The binder covers a mostly helical face of a GreA/GreB family elongation factor from Hyphomicrobiales, where nonpolar side chains lie among acidic and basic ones. Every structure and outcome here is a model's prediction of the interface, and none comes from an experiment.

Target: MTNLHDQPSIVISSNDYDQLERLAVTRLRSNPSTARVLADELDRATILPREDMARKVVTMHSELTFRDDTTDQTRRMTLVYPGEQDIALGRISVLTPVGAALIGLSEGQSIGWRTPTGERRRLTVLKVHSQPRRRRRIQR

Starting binder, 80 residues: SEETRRLLNKIFDKLLEYFKRAPSFVKRKIFTLLQKVQQLIEELAGGEDIEEDLEKFLKQFEAFERAFNGGDFAAAAAAN

Computed backbone of the complex, before any changes:
């Protein structure tokens, strides 16, 4: 199980929400555990227009650094849709336990989740790096 | 039973097709129904007795389907 009781509220852009909802629906049969986690997160998410998203929120295509608080290891990754995954380039699908846990968190937020063996894990977002092509737009 | 499993899978497939055609505000309701039917499929596979929950779900699904196919999307989104 990758979802814990009392998870923090997340913030998702309206554009990302539409695509993530579609993803969760289409993958619910083939990847029910992660798709269900994503669906539950979307159900309780705060949805904002893309223009109103804070720069420190993990969005689709954000590059971020997070810490696995259990092992104290830090990792840098880019959060992507499944068809864009490339582990060698650090592009990790939102339809993985780690990716689903991180979407919509802000810098400094932590989230707890359980491994399939029941082991409790905790992740903390340390830094959200903007992507040049995907950075939050200031109105033109 | 196998018959029940086939019914639930058929409903799942119908809900996917409705999702493709649904207005955005109805999609959330369809998603809820998809989660419920998938849970019933999993419980059935695990040997659980789902008869009561199945009847409750079918009433909910039929109310949704009637409203959705009748073009009353506000009623479809509100279906219990």
């Amino acid at each position: 199980m990758t979802n814990l009781h009392d998870q923090p509220s997340i913030v998702i852009s309206s554009n990302d929400y539409d695509q993530l909802e579609r993803l969760a629906v289409t993958r619910l049969r083939s990847n029910p555990s992660t798709a269900r986690v994503l669906a539950d997160e979307l159900d309780r998410a705060t949805i904002l227009p893309r223009e109103d998203m804070a720069r420190k929120v993990v969005t689709m295509h954000s590059e971020l650094t997070f810490r696995d608080d259990t092992t104290d290891q830090t990792r840098r990754m880019t959060l992507v849709y499944p068809g864009e995954q490339d582990i060698a380039l650090g592009r990790i699908s939102v339809l993985t336990p780690v990716g689903a846990a991180l979407i919509g968190l802000s810098e400094g937020q932590s989230i707890g989740w359980r491994t399939p063996t029941g082991e409790r894990r905790r992740l903390t977002v340390l830094k959200v790096h903007s992507q040049p092509r995907r950075r939050r737009r200031i109105q033109r | 039973s196998e018959e029940t499993r086939r019914l639930l899978n058929k409903i799942f497939d119908k809900l996917l097709e409705y999702f493709k055609r649904a207005p955005s505000f109805v999609k959330r309701k369809i998603f809820t129904l998809l989660q419920k039917v998938q849970q019933l499929i999993e419980e059935l596979a695990g040997g659980e007795d789902i008869e009561e929950d199945l009847e409750k779900f079918l009433k909910q699904f039929e109310a949704f389907e009637r409203a959705f196919n009748g073009g009353d999307f506000a009623a479809a989104a509100a279906a219990n």

The binder's first helix presents F12, D13 and F19, and its second presents R28, F31, L34, Q35, Q38 and E42. Each mutant is built on and compared with the reference, the best design so far, which is initially the starting binder.

Swapping in D13E+F31Y is predicted to leave a weaker binder. In the reference, D13 forms a salt bridge with target R29, and F31 packs against target E21, A24, V25 and A39. The mutant has no reliable pose. A hydroxyl may suit that largely nonpolar patch poorly, but the longer acid could also be responsible.

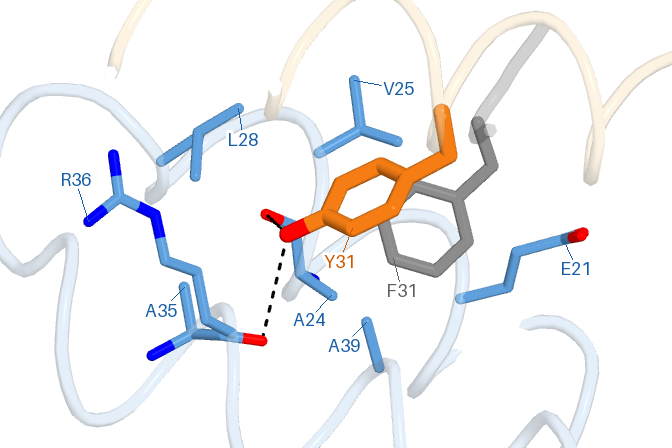
F31Y near target A24, V25 and A39, with the old side chain gray, the new one orange and target residues blue. These views use one predicted model apiece and draw its polar contacts as dashes; only those that persist from model to model count as bonds in the text.

F12Q+L16H is expected to weaken binding. F12 rests on target L28 and R29, while L16 grazes target V25. Both replacements are more polar, so lost hydrophobic contact may explain why the model cannot place this mutant with confidence.

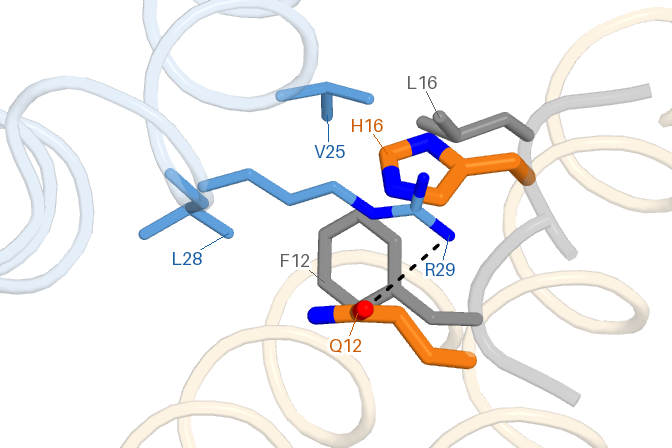
F12Q+L16H beside target V25, L28 and R29.

One would expect F19E to bind more weakly than the reference. F19 lies against target E21 and V25, and no dependable pose survives its replacement. Glutamate probably both uncovers the valine and repels the target's acid.

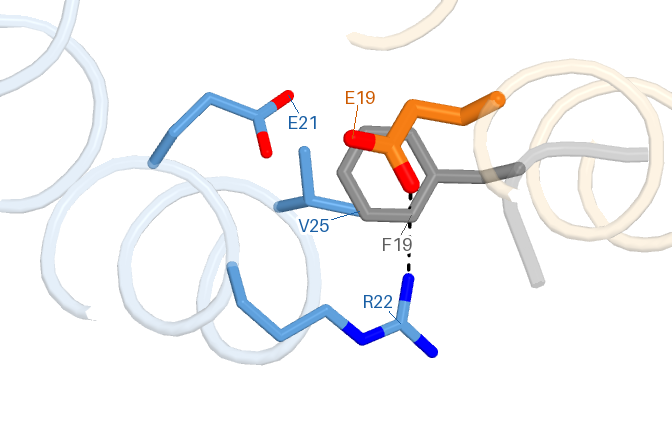
F19E beside target E21, R22 and V25.

Q38R also gives a weaker binder in the prediction. Q38 packs on target L28, near target R29 and R36. The mutant's placement is uncertain, perhaps because it brings another positive charge to those arginines.

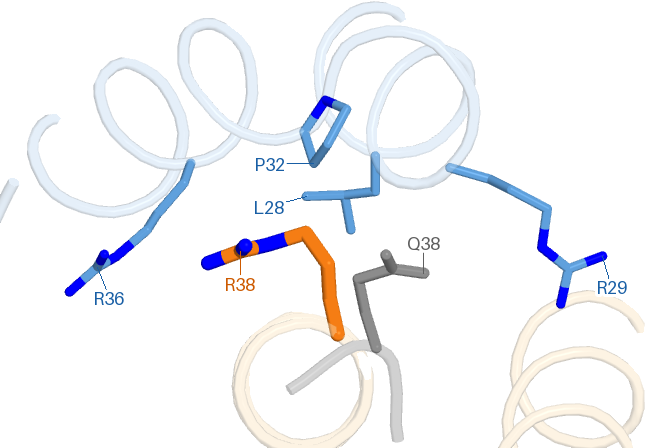
Q38R among target L28, R29, P32 and R36.

R28Q+Q38R is expected to weaken binding. It replaces the binder arginine that hydrogen-bonds to target Y17, and no convincing pose emerges. Since Q38R has this effect alone, we learn little about R28Q.

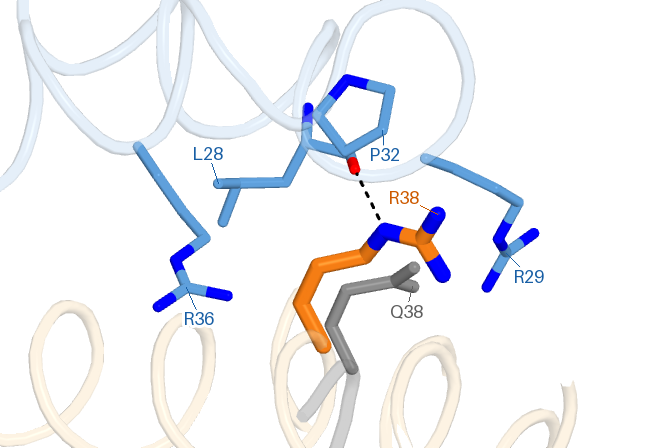
Q38R, from R28Q+Q38R, near target L28, R29 and R36.

One would expect F19Y+K20E to bind more tightly. Y19 keeps the contact with target V25, packs on target R22 and hydrogen-bonds to target E21. K20 has no steady partner, whereas E20 forms a salt bridge with that same R22. Either change could supply the gain. Elsewhere, binder R28 packs on target Y17, and binder K27 now sits near the like charge of target R22. This mutant becomes the reference.

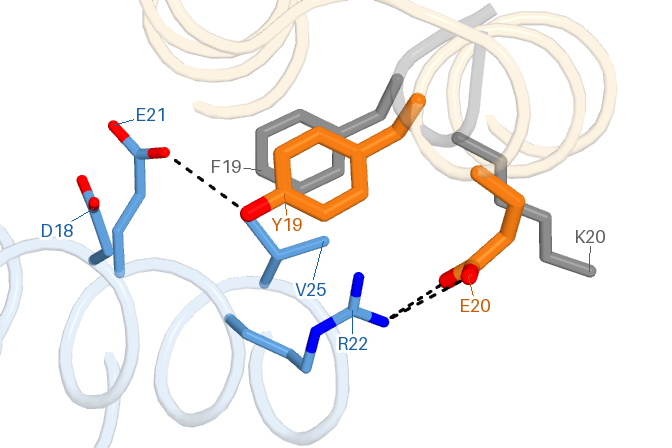
F19Y+K20E beside target D18, E21, R22 and V25.

Swapping in Q38M+E42F should leave a roughly equal binder, by the model's estimate. Methionine packs on target L28 as glutamine does. F42 only brushes target R36, giving up the salt bridge made by E42. That bridge may be dispensable, or the methionine may compensate. The reference stays.

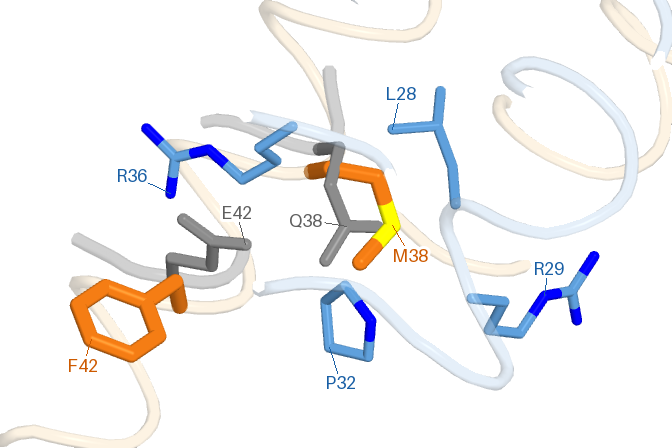
Q38M+E42F near target L28, P32 and R36.

L34Y+E42D is expected to weaken binding greatly. L34 packs on target V25 and E42 pairs with target R36, but the mutant finds no trustworthy pose. Since position 42 has just lost its bridge without net harm, crowding by the tyrosine is the likelier explanation, though it is not tested alone.

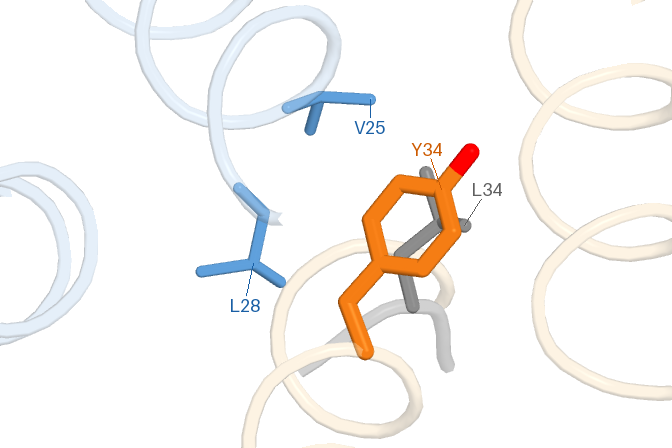
L34Y beside target V25 and L28.

One would expect R28S+Q35R to bind about as tightly as the reference. R28 packs on target Y17 and pairs with target D18, whereas serine barely reaches target E21. R35 retains the glutamine's packing on target A39 and adds salt bridges to target D40 and D43. A loss and a gain may cancel here, and neither change is kept.

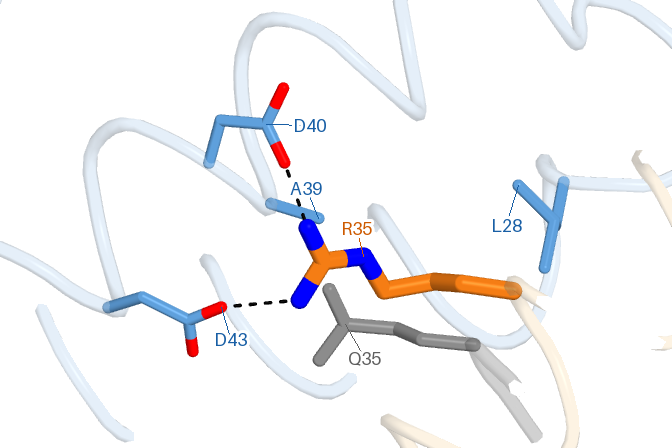
Q35R near target A39, D40 and D43.

Swapping in D13E+R28E is predicted to leave a far weaker binder, with no reliable pose. An acid replaces the arginine paired with target D18, plausibly turning attraction into repulsion. Lengthening D13, the partner of target R29, may also contribute.

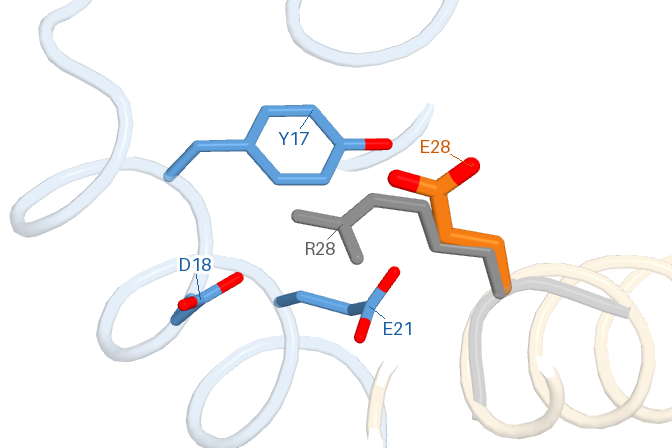
R28E, laid onto the reference's pose, near target Y17, D18 and E21.

Q35M is expected to leave binding about as it is. Glutamine packs on target A39, while methionine makes only glancing contact with target L28, R36, A39 and D40. The glutamine's amide seems unnecessary, but nothing is gained and the reference stands.

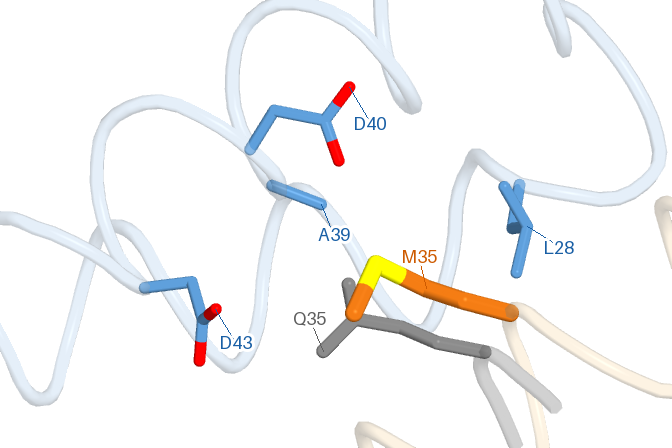
Q35M near target L28, A39 and D40.

One would expect R28L+F31Y to bind much more weakly. Leucine cannot reproduce the salt bridge from R28 to target D18, and tyrosine adds a polar group where F31 meets target E21, A24, V25, A39 and L42. The pose becomes uncertain. Both mutants containing F31Y fare poorly, but each has a second change.

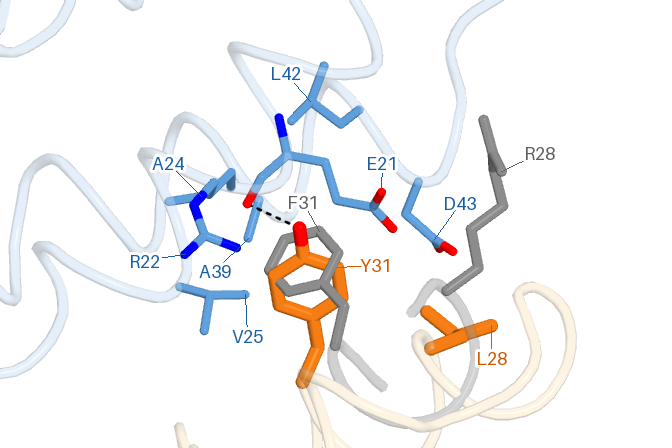
R28L+F31Y near target E21, A24, V25, A39 and L42.

Swapping in F12Y+K27G leaves a predicted binder about as good as the reference. Y12 preserves the packing on target L28 and R29. G27 removes the positive charge near target R22 and just touches target E21. Meanwhile, target R29 loses its salt bridge with binder D13 and gains a hydrogen bond from binder N9. The pair is not adopted.

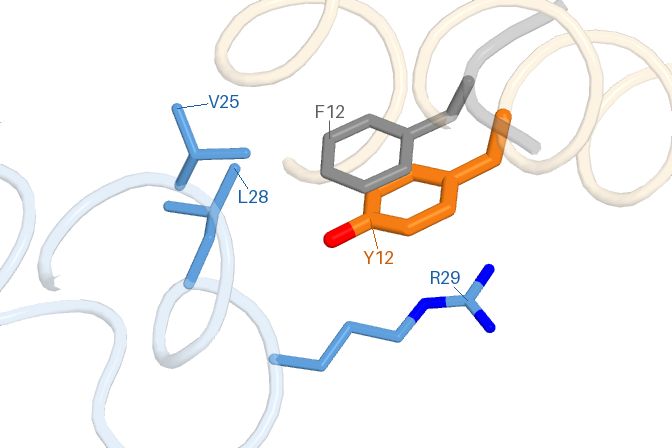
F12Y beside target V25, L28 and R29.

E20D+R28V is expected to weaken binding sharply, and the model cannot settle on a pose. The shorter acid may struggle to reach target R22, while valine lacks the length and charge with which R28 engages target Y17 and D18. The two effects cannot be separated.

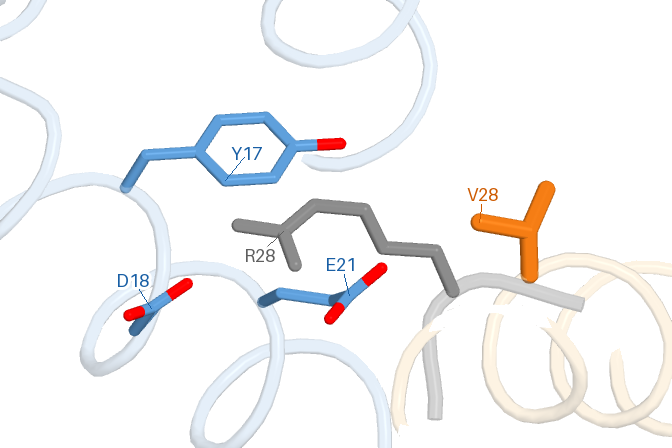
R28V near target Y17, D18 and E21.

One would expect K27G alone to bind much more tightly. Glycine hardly touches target E21, so the benefit probably comes from removing the lysine beside target R22, relieving repulsion or crowding. Binder R28 also gains a hydrogen bond to target Y17. By comparison, F12Y appears to have cancelled this benefit in the earlier pair. K27G joins the reference.

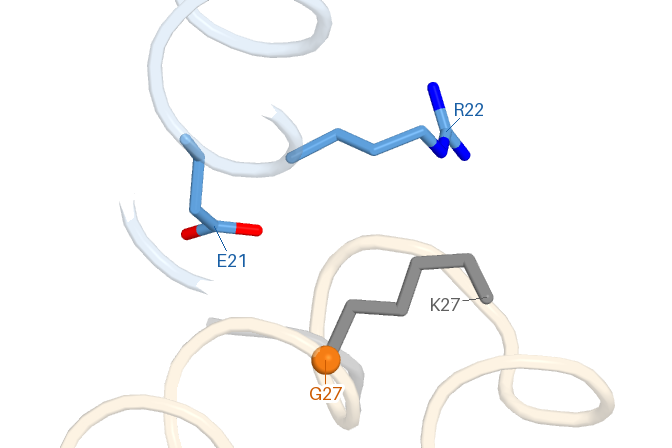
K27G beside target E21 and R22.

Swapping in F31L+Q35V is predicted to leave a stronger binder. Leucine keeps the phenylalanine's contacts with target A24, V25 and A39 but drops target E21. Valine packs on target R36, where glutamine only skims target L28 and A39. Binder E20 regains its bridge to target R22. Binder R28 stops packing on target Y17 and makes backbone hydrogen bonds with target E21 and D43. Smaller side chains may let the helix seat better, though neither earns individual credit. Both are carried forward.

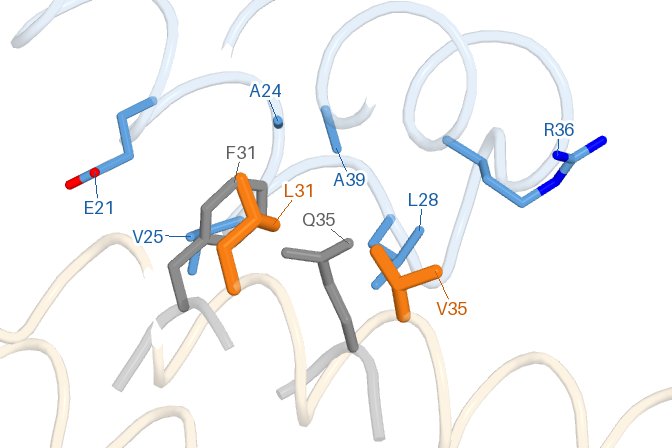
F31L+Q35V near target A24, V25, R36 and A39.

Y19W+V35K is expected to weaken binding. Tryptophan keeps the hydrogen bond to target E21 and the packing on target R22 and V25. Lysine still packs on target R36 and adds a salt bridge to target D40. However, binder E20 loses its bridge to target R22, and binder R28 loses one to target D43 while gaining a hydrogen bond to the backbone of target A45. The larger side chains may shift the binder enough to disturb these pairs. The reference is retained.

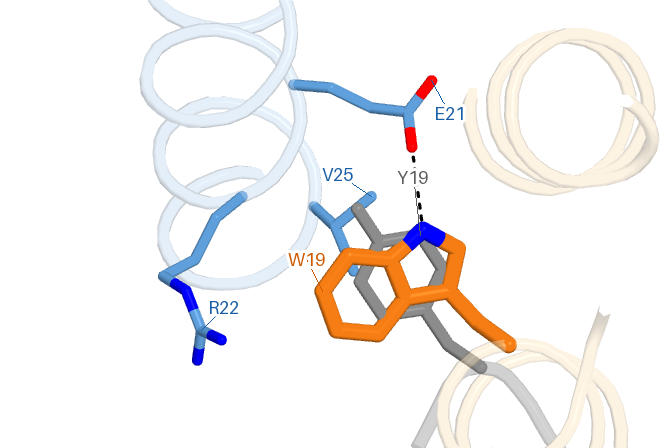
Y19W beside target E21, R22 and V25.

The best design overall is therefore F19Y+K20E+K27G+F31L+Q35V. It has a confidently modelled interface and is predicted to bind far better than the starting binder.

Final binder: SEETRRLLNKIFDKLLEYYERAPSFVGRKILTLLVKVQQLIEELAGGEDIEEDLEKFLKQFEAFERAFNGGDFAAAAAAN

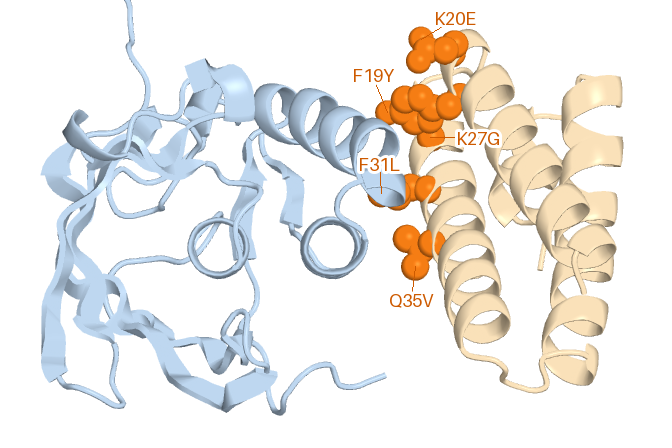
The final complex, with the target pale blue, the binder pale orange and the side chains that differ from the start as orange spheres.

The predictions favor nonpolar cover for the middle of this surface: binder F12 on target L28 and R29, L31 on target A24, V25 and A39, and L34 on target V25. Binder position 38 can meet target L28 with glutamine or methionine. Position 35 accepts several side chains, with valine in the best design, and position 42 seems not to need its salt bridge.

Around this core, they favor complementary polar groups: binder Y19 bonding to target E21, and binder D13 and E20 pairing with target R29 and R22. Binder R28 reaches target Y17, D43 and nearby backbone, and its replacement is tolerated only in the mutant that also has R35. Glycine is preferred to lysine at binder position 27.

The clearest things to avoid on the binder are glutamate at 19 and positive charge at 27 or 38, near the target's arginines. On the less certain evidence of paired changes, the predictions also disfavor glutamine at 12, histidine at 16, tryptophan at 19, tyrosine at 31 or 34, and an acid at 28.